# A nanobody against the competence protein ComEA

The target was ComEA from an Oceanospirillaceae bacterium, a member of a protein family that binds DNA during its uptake into the cell. The site lay across short helices and neighboring loops toward the C-terminal end of the sequence.

Target sequence: MKFIPFISALCLSLMLSWSPLSFGAGESINLNTANAQEIAEALSGVGPVKALAIIALRDELGGFTDINQLLKVKGIGVSTIQRIGEQIVLE

Starting nanobody: QVQLQESGGGLVQPGGSLRLSCAASGRTNNSGFMGWFRQAPGKGREFVASIRLSDSSTDYTDSVKGRFTISRDNAKNTMYLQMNNLKPEDTATYYCARTYVNLRLRGEDDWVHWGQGTQVTVSS

Predicted structure:
């Protein structure tokens, strides 16, 4: 019986995700909900160590309310905030 | 990336009024400030006014206090500069600008994104 093996099902799955969503570092990121991997992948100049430090600071503060709070993370200064600030959401 | 577009400039007589607009589009958020700078021929860009996006608090250079009012419409991502009692010395190209650090800074080098400018000419 040849079912539709192929059902097509195959076709369904494949299309999606290869669309380049929005290529580059332009994606917005919510620092109050993102995990360390998402932070490190989204924010130029913020690698895994800084991303974990951001998460630790978020937990200590009970959430971010002001982008200047990121200045407490070693290696994040004013120039970093100016570079990444367009992407940051604090909801 | 955020994009800034000014409008509303023109020619006006001394004592007149103009309202400038700056529409922000693209990726927007409430960190930092939007502001206005102006540049007369042969001079650098000078700070005019700013508004903090988180709480709408304002700052003005002394020469415009009492005459200019900065405001914004959050729903439209648009900032305004109401300019009253205009003087010939207010003649300049006016630029909208954006910065993300939440520090009140007046230097043109402290601001990250800029519009293309709109001309205001105050003359008889």
């Amino acid at each position: 019986m040849k079912f539709i093996p192929f059902i097509s099902a195959l076709c369904l799955s494949l299309m999606l995700s290869w669309s380049p969503l929005s290529f580059g570092a332009g994606e917005s990121i919510n620092l109050n909900t993102a995990n360390a991997q998402e932070i490190a992948e989204a924010l130029s100049g913020v690698g895994p160590v800084k991303a974990l430090a951001i998460i630790a600071l978020r937990d200590e503060l009970g959430g971010f309310t002001d982008i200047n709070q990121l200045l407490k993370v070693k290696g994040i200064g004013v120039s970093t905030i100016q570079r990444i600030g367009e992407q940051i959401v604090l909801e | 990336q955020v994009q800034l577009q000014e409008s509303g400039g023109g020619l006006v007589q001394p004592g007149g009024s103009l309202r400038l607009s700056c529409a922000a589009s693209g990726r927007t958020n409430n960190s930092g400030f939007m502001g206005w700078f102006r540049q007369a021929p042969g001079k650098g860009r000078e700070f005019v006014a700013s508004i903090r996006l988180s709480d709408s608090s304002t700052d003005y250079t002394d020469s415009v206090k009492g005459r200019f009012t900065i405001s914004r419409d959050n729903a439209k991502n648009t900032m305004y500069l109401q300019m009253n009692n205009l003087k010939p010395e207010d003649t300049a190209t006016y630029y909208c600008a954006r910065t993300y650090v939440n520090l009140r800074l007046r230097g043109e080098d402290d601001w990250v994104h800029w519009g293309q400018g709109t001309q205001v000419t105050v003359s008889s």

Residues are numbered sequentially along each chain, not by an antibody scheme. All structures and binding effects here were computed, and would need confirmation by experiment. Each mutant was made from the running best and compared with it, and every substitution was in the binder.

## Around the target's Gln82 and Gly85

When Val112→Gln was put into CDR3, predicted affinity for the target fell. Valine had packed against the target's Gln82, whereas the mutant with the longer, polar glutamine could not be placed reliably.

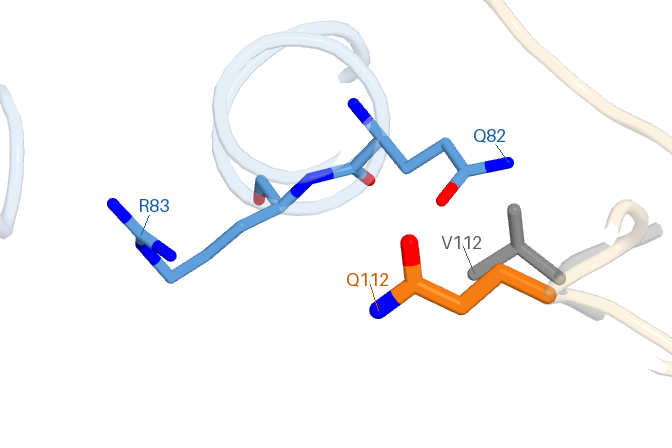
Val112→Gln near the target's Gln82 and Arg83, with the old side chain gray, the new one orange and target residues blue. The close-ups each come from a single predicted structure, whose polar contacts are dashed; the text follows the consensus of the predictions, so the two can differ.

If Val112→Met was introduced instead, binding was expected to weaken. Methionine still lay against the target's Gln82, so the contacts do not explain the loss, though a flexible chain may fit less snugly than compact valine.

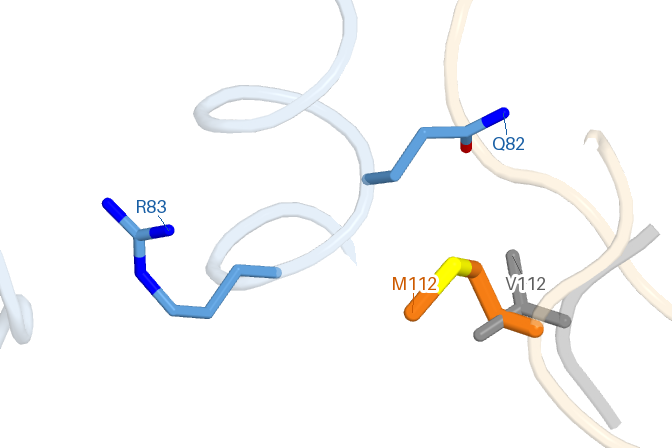
Val112→Met beside the target's Gln82 and Arg83.

The model suggested that Asn29→Phe, in CDR1, hindered recognition of the target. Asparagine had hydrogen-bonded to the target's backbone at Gly85, Glu86 and Ile88. Phenylalanine, whose ring cannot make such bonds, only grazed the target's Ile67, Gly85 and Ile88.

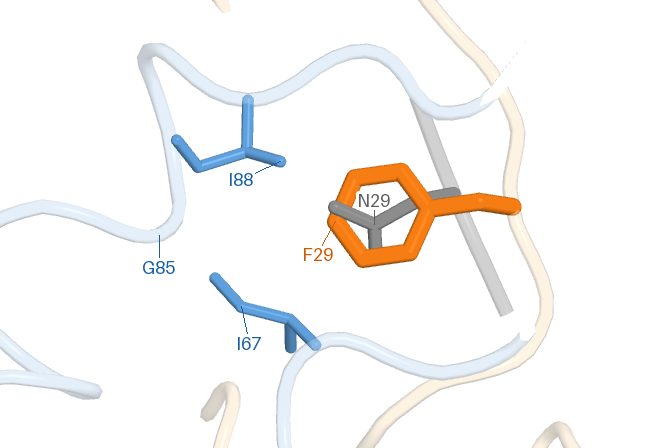
Asn29→Phe near the target's Ile67, Gly85 and Ile88, with the old binder laid onto the new pose.

With Tyr100→Ser in CDR3, predicted affinity fell sharply. Tyrosine had rested on the target's Gly85 and Glu86 while its backbone hydrogen-bonded to Gln82, and the mutant had no dependable pose. Glycine leaves room for a broad ring, which serine probably could not fill.

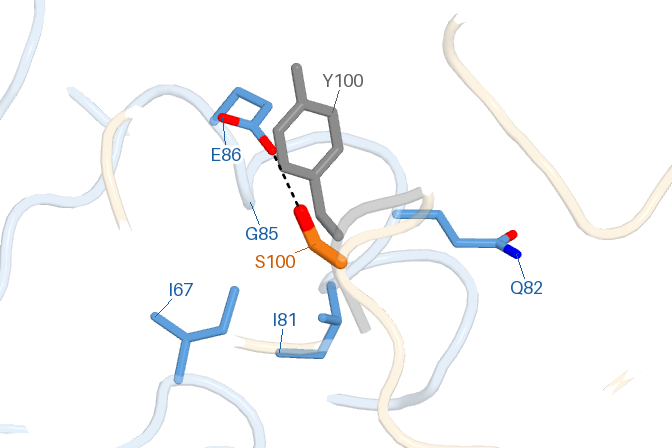
Tyr100→Ser with the target's Ile67, Ile81, Gln82, Gly85 and Glu86.

If Ser31→Tyr + Leu103→Val were introduced, modelled binding weakened. Serine had packed on the target's Ile67; tyrosine also reached Ile88 and Leu90 and hydrogen-bonded to the Leu90 backbone. In CDR3, leucine had brushed the target's Asn68 and Val78, and valine brushed only Asn68. More contact did not mean a better design, and neither substitution could be blamed alone.

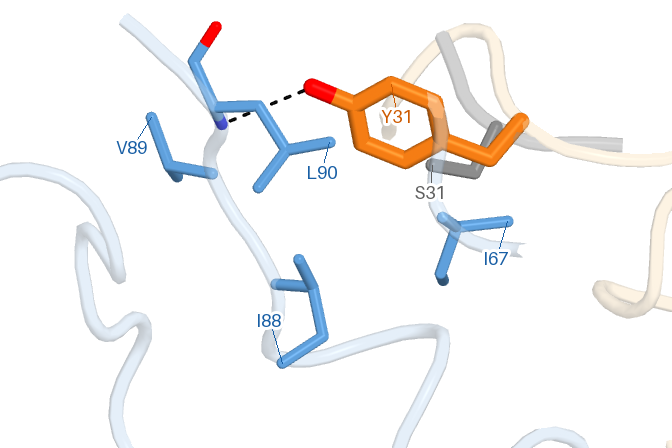
Ser31→Tyr beside the target's Ile67, Ile88, Val89 and Leu90.

The model suggested that Tyr100→Asp severely hindered recognition, and the binder's placement became uncertain. As with serine, the ring was gone, and a negative charge near the target's Glu86 may have added to the cost.

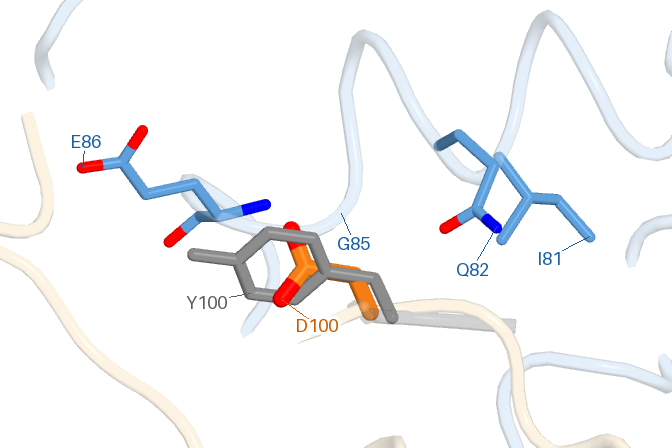
Tyr100→Asp near the target's Ile81, Gln82, Gly85 and Glu86, with the mutant laid onto the earlier design's pose.

When Ser31→Tyr + Tyr100→Asn went in together, predicted affinity dropped steeply. No trustworthy pose emerged to show what replaced the old contacts with the target's Ile67, Gln82, Gly85 and Glu86. The result matched the other losses of Tyr100, although the two effects could not be separated.

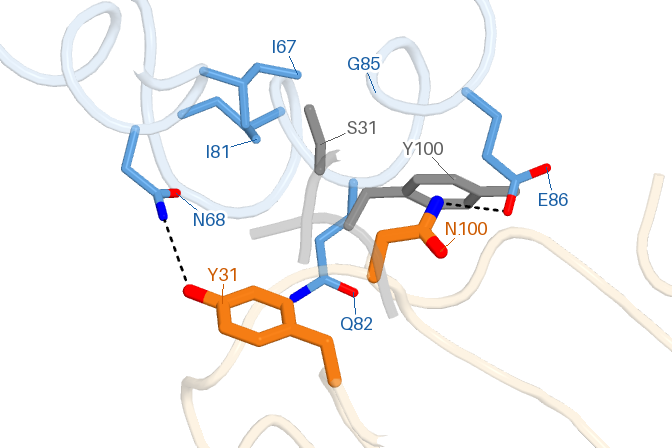
Ser31→Tyr + Tyr100→Asn with the target's Ile67, Asn68, Ile81, Gln82, Gly85 and Glu86.

If Val112→Ser was introduced, binding was predicted to weaken. Like glutamine, serine left the pose unresolved, suggesting that packing on the target's Gln82 called for a nonpolar side chain. The starting design remained the running best.

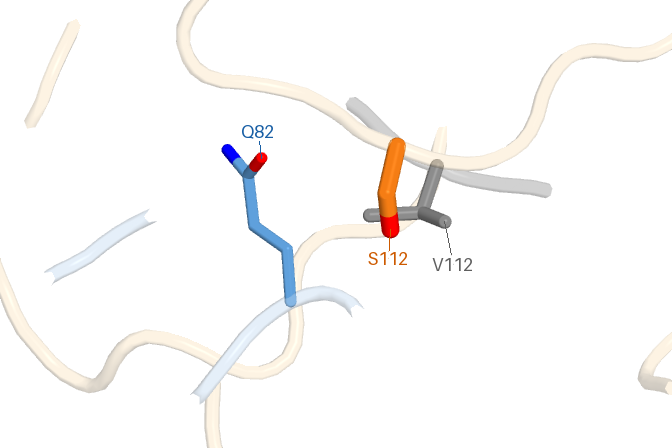
Val112→Ser beside the target's Gln82.

## CDR1 and the flanks of CDR3

The model suggested that Thr28→Lys, in CDR1, enhanced recognition. Threonine had made no lasting contact. Lysine packed on the target's Ser28 and Val89 and hydrogen-bonded to its Glu86 backbone, while the binder's Asn29 gained packing on the target's Ile67. A long chain with a polar tip apparently bridged a gap that threonine could not. This mutant became the running best.

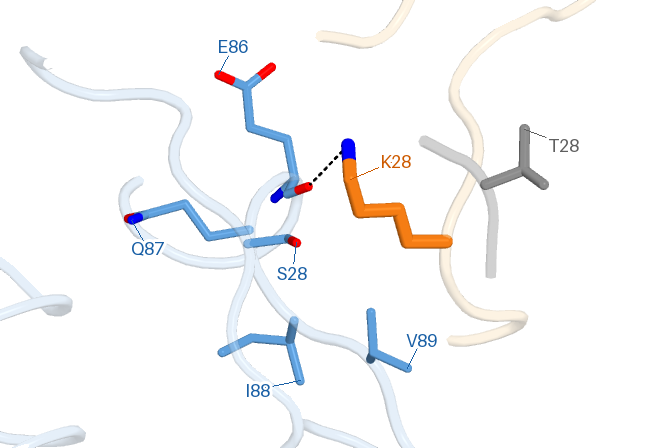
Thr28→Lys with the target's Ser28, Glu86, Gln87, Ile88 and Val89, the old binder laid onto the new pose.

When Phe33→Ala + Glu108→Ser were added, in CDR1 and CDR3 respectively, predicted affinity rose. Neither position touched the target consistently, before or after. Elsewhere, the binder's Lys28 gained packing on the target's Gln87, and its Asn102 a hydrogen bond to Asn68. The target's Glu86 gained a hydrogen bond from the backbone of the binder's Val2 and lost one from His113. The effect was probably indirect, perhaps a resettling of the loops, and could not be assigned to either substitution. Both were carried forward.

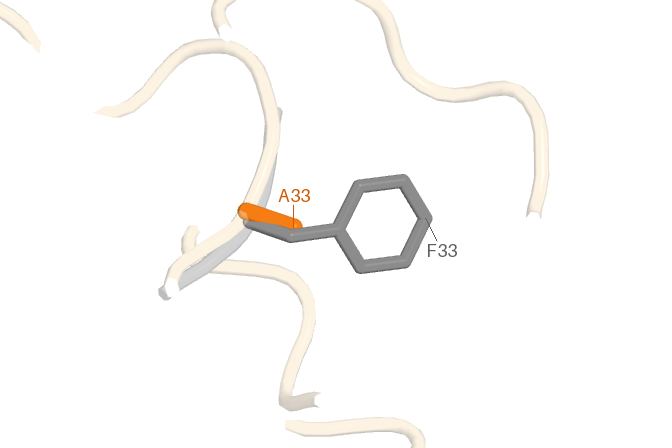
Phe33→Ala, with no target residue close enough to be drawn.

If Ser31→Tyr + Asp110→His were introduced, binding was expected to weaken greatly. By then Ser31 hydrogen-bonded to the target's Asp66 and Ile67 backbone and packed on Ile67, while the backbone of Asp110, in CDR3, bonded to the target's Gln82. The mutant could not be positioned with confidence, and either change might have been responsible.

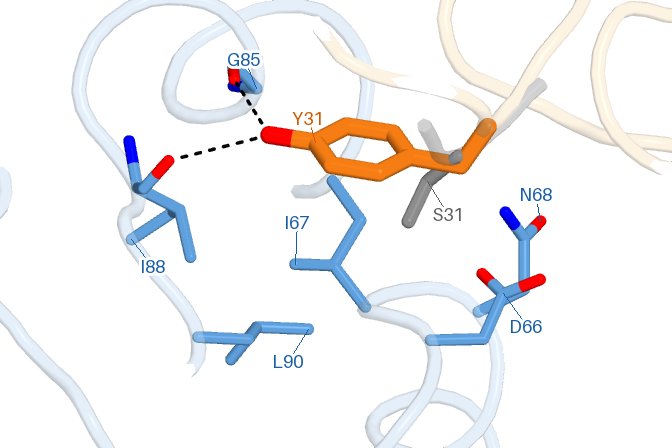
Ser31→Tyr among the target's Asp66, Ile67, Asn68, Gly85, Ile88 and Leu90.

## Between the target's Asn68 and Val89

The model suggested that Tyr100→Pro strongly hindered recognition. Proline kept a backbone hydrogen bond to the target's Asn68 and packed on Ile81 and Gly85, but lost the Glu86 packing and the backbone bond to Gln82. The binder's Val2, Lys28 and Thr99 also lost contacts, despite a new salt bridge from its Arg98 to the target's Glu86. Proline lacks a backbone NH, but the feature missing from every replacement here was the aromatic ring.

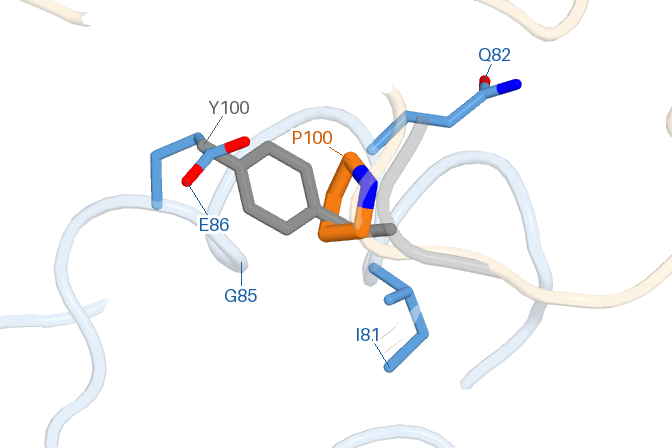
Tyr100→Pro against the target's Ile81, Gln82, Gly85 and Glu86.

When Lys28→Thr + Asn102→Ser were put in, predicted affinity fell markedly. Returning to threonine removed the packing on the target's Ser28, Gln87 and Val89. In CDR3, serine kept hydrogen bonds to the target's Asn68 but lost asparagine's packing there and its bond to Asp66. Both shorter side chains may have lacked reach.

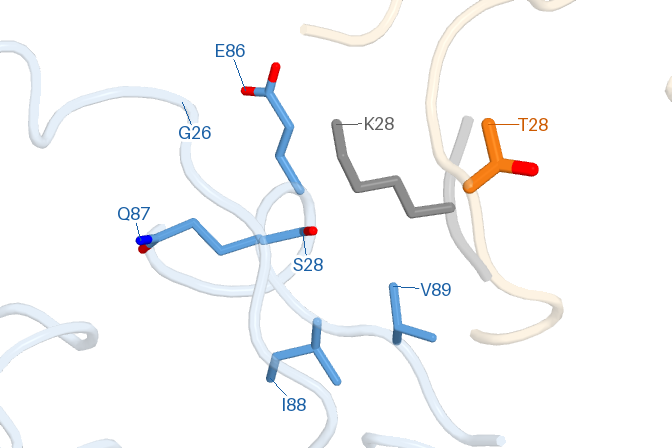
Lys28→Thr with the target's Gly26, Ser28, Glu86, Gln87, Ile88 and Val89.

If Lys28→Ile + Arg104→Pro were introduced, computed binding weakened. Isoleucine kept none of lysine's contacts. Position 104, in CDR3, made no sustained contact with either side chain, though proline could have altered the loop's shape.

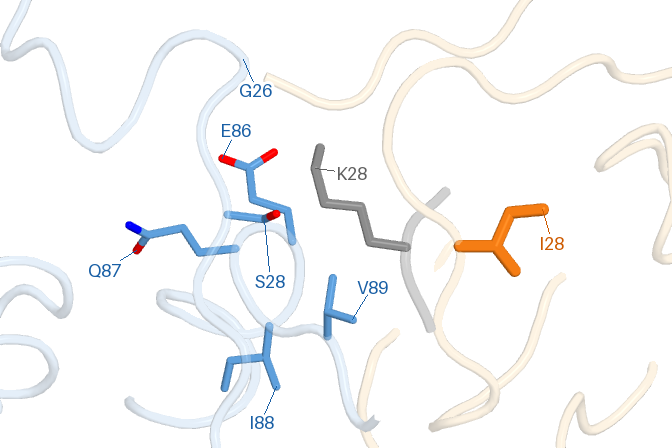
Lys28→Ile near the target's Gly26, Ser28, Glu86, Gln87, Ile88 and Val89.

The model suggested that Gly32→Asn, in CDR1, badly hindered recognition. Glycine had only skimmed the target's Asn68, yet the mutant had no reliable pose. There may have been no room for a side chain, or the loop may have needed glycine's backbone freedom.

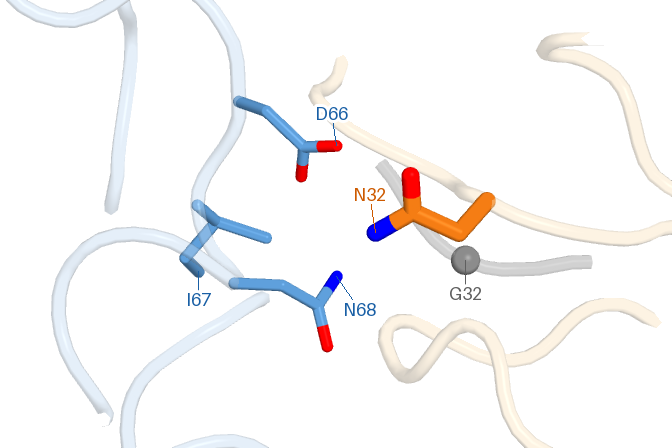
Gly32→Asn near the target's Asp66, Ile67 and Asn68.

With Lys28→Met + Val112→Leu, predicted affinity fell. Leucine still packed on the target's Gln82, and the binder's Arg27 gained a salt bridge to the target's Glu91, but methionine lost lysine's contacts. Since methionine is also long, lysine's charged tip may have mattered, although the second substitution clouded that comparison.

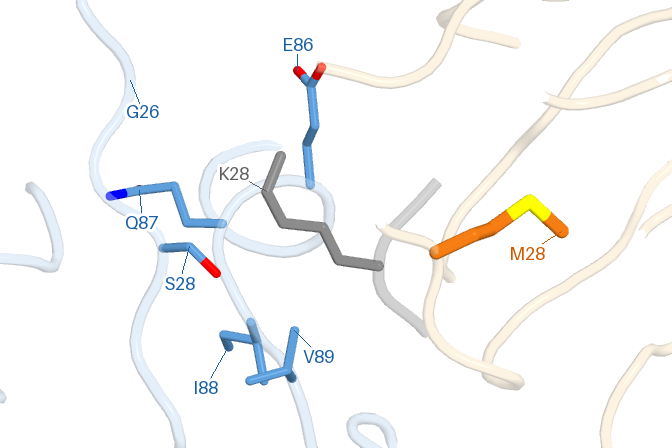
Lys28→Met beside the target's Gly26, Ser28, Glu86, Gln87, Ile88 and Val89.

## CDR2 and the middle of CDR1

If Ser56→Gly was introduced into CDR2, binding was predicted to improve. Neither residue engaged the target steadily, so the contacts offer no explanation; glycine may have eased the loop's conformation. The mutant became the running best.

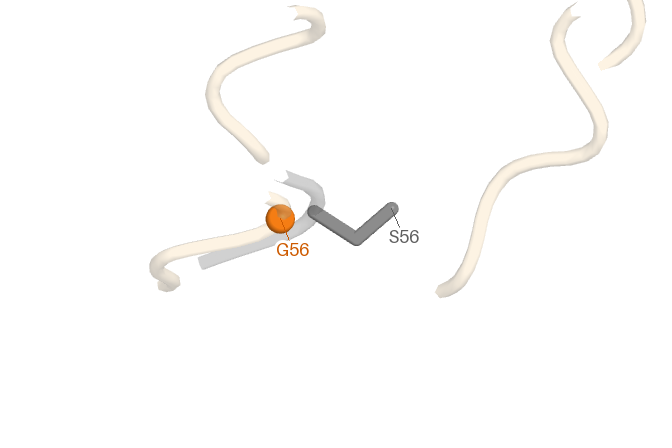
Ser56→Gly, with no target residue near enough to be drawn.

The model suggested that Ser31→Arg greatly hindered recognition. Serine had hydrogen-bonded to the target's Asp66 and Ile67 backbone, whereas the arginine mutant had no credible placement despite its charge complementing Asp66. Together with the mutants containing Tyr31, this suggested that bulk was unwelcome here.

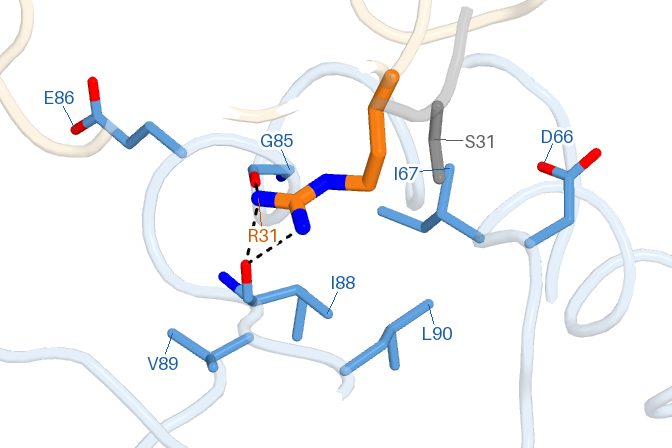
Ser31→Arg with the target's Asp66, Ile67, Gly85, Glu86, Ile88, Val89 and Leu90.

## The whole interface

The best design overall carried Thr28→Lys + Phe33→Ala + Ser56→Gly + Glu108→Ser. It was predicted to bind far better than the start, with a confidently modelled interface.

Final nanobody: QVQLQESGGGLVQPGGSLRLSCAASGRKNNSGAMGWFRQAPGKGREFVASIRLSDGSTDYTDSVKGRFTISRDNAKNTMYLQMNNLKPEDTATYYCARTYVNLRLRGSDDWVHWGQGTQVTVSS

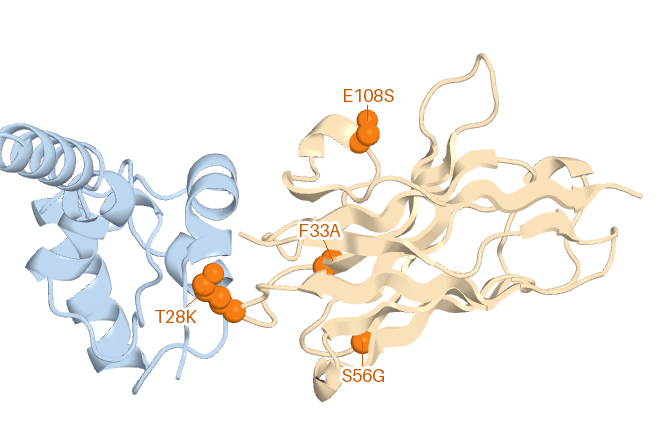
The final complex, with the target pale blue, the binder pale orange and side chains that differ from the start as orange spheres.

The predictions favored a CDR3 gathered around the target's Gln82, with hydrogen bonds from Thr99 and the backbones of Tyr100 and Asp110, and compact nonpolar packing from Val101 and Val112. They favored tyrosine's ring at position 100, over the target's Ile81, Gly85 and Glu86, and Asn102 linking the target's Asp66 and Asn68, though Asn102 was never changed alone and Thr99 and Val101 were never varied.

In CDR1, they favored long, charged Lys28 against the target's Ser28 and Val89, Asn29 bonding to the target's backbone, small, polar Ser31 beside its Asp66 and Ile67, and glycine at 32. Away from direct contact, they favored Gly56 and the pair Ala33 and Ser108.

The changes to avoid, by these predictions, were removing the ring at 100, putting polar or larger side chains at 112, trading the amide at 29 for a nonpolar ring, shortening or neutralizing Lys28, and adding bulk at 31 or 32.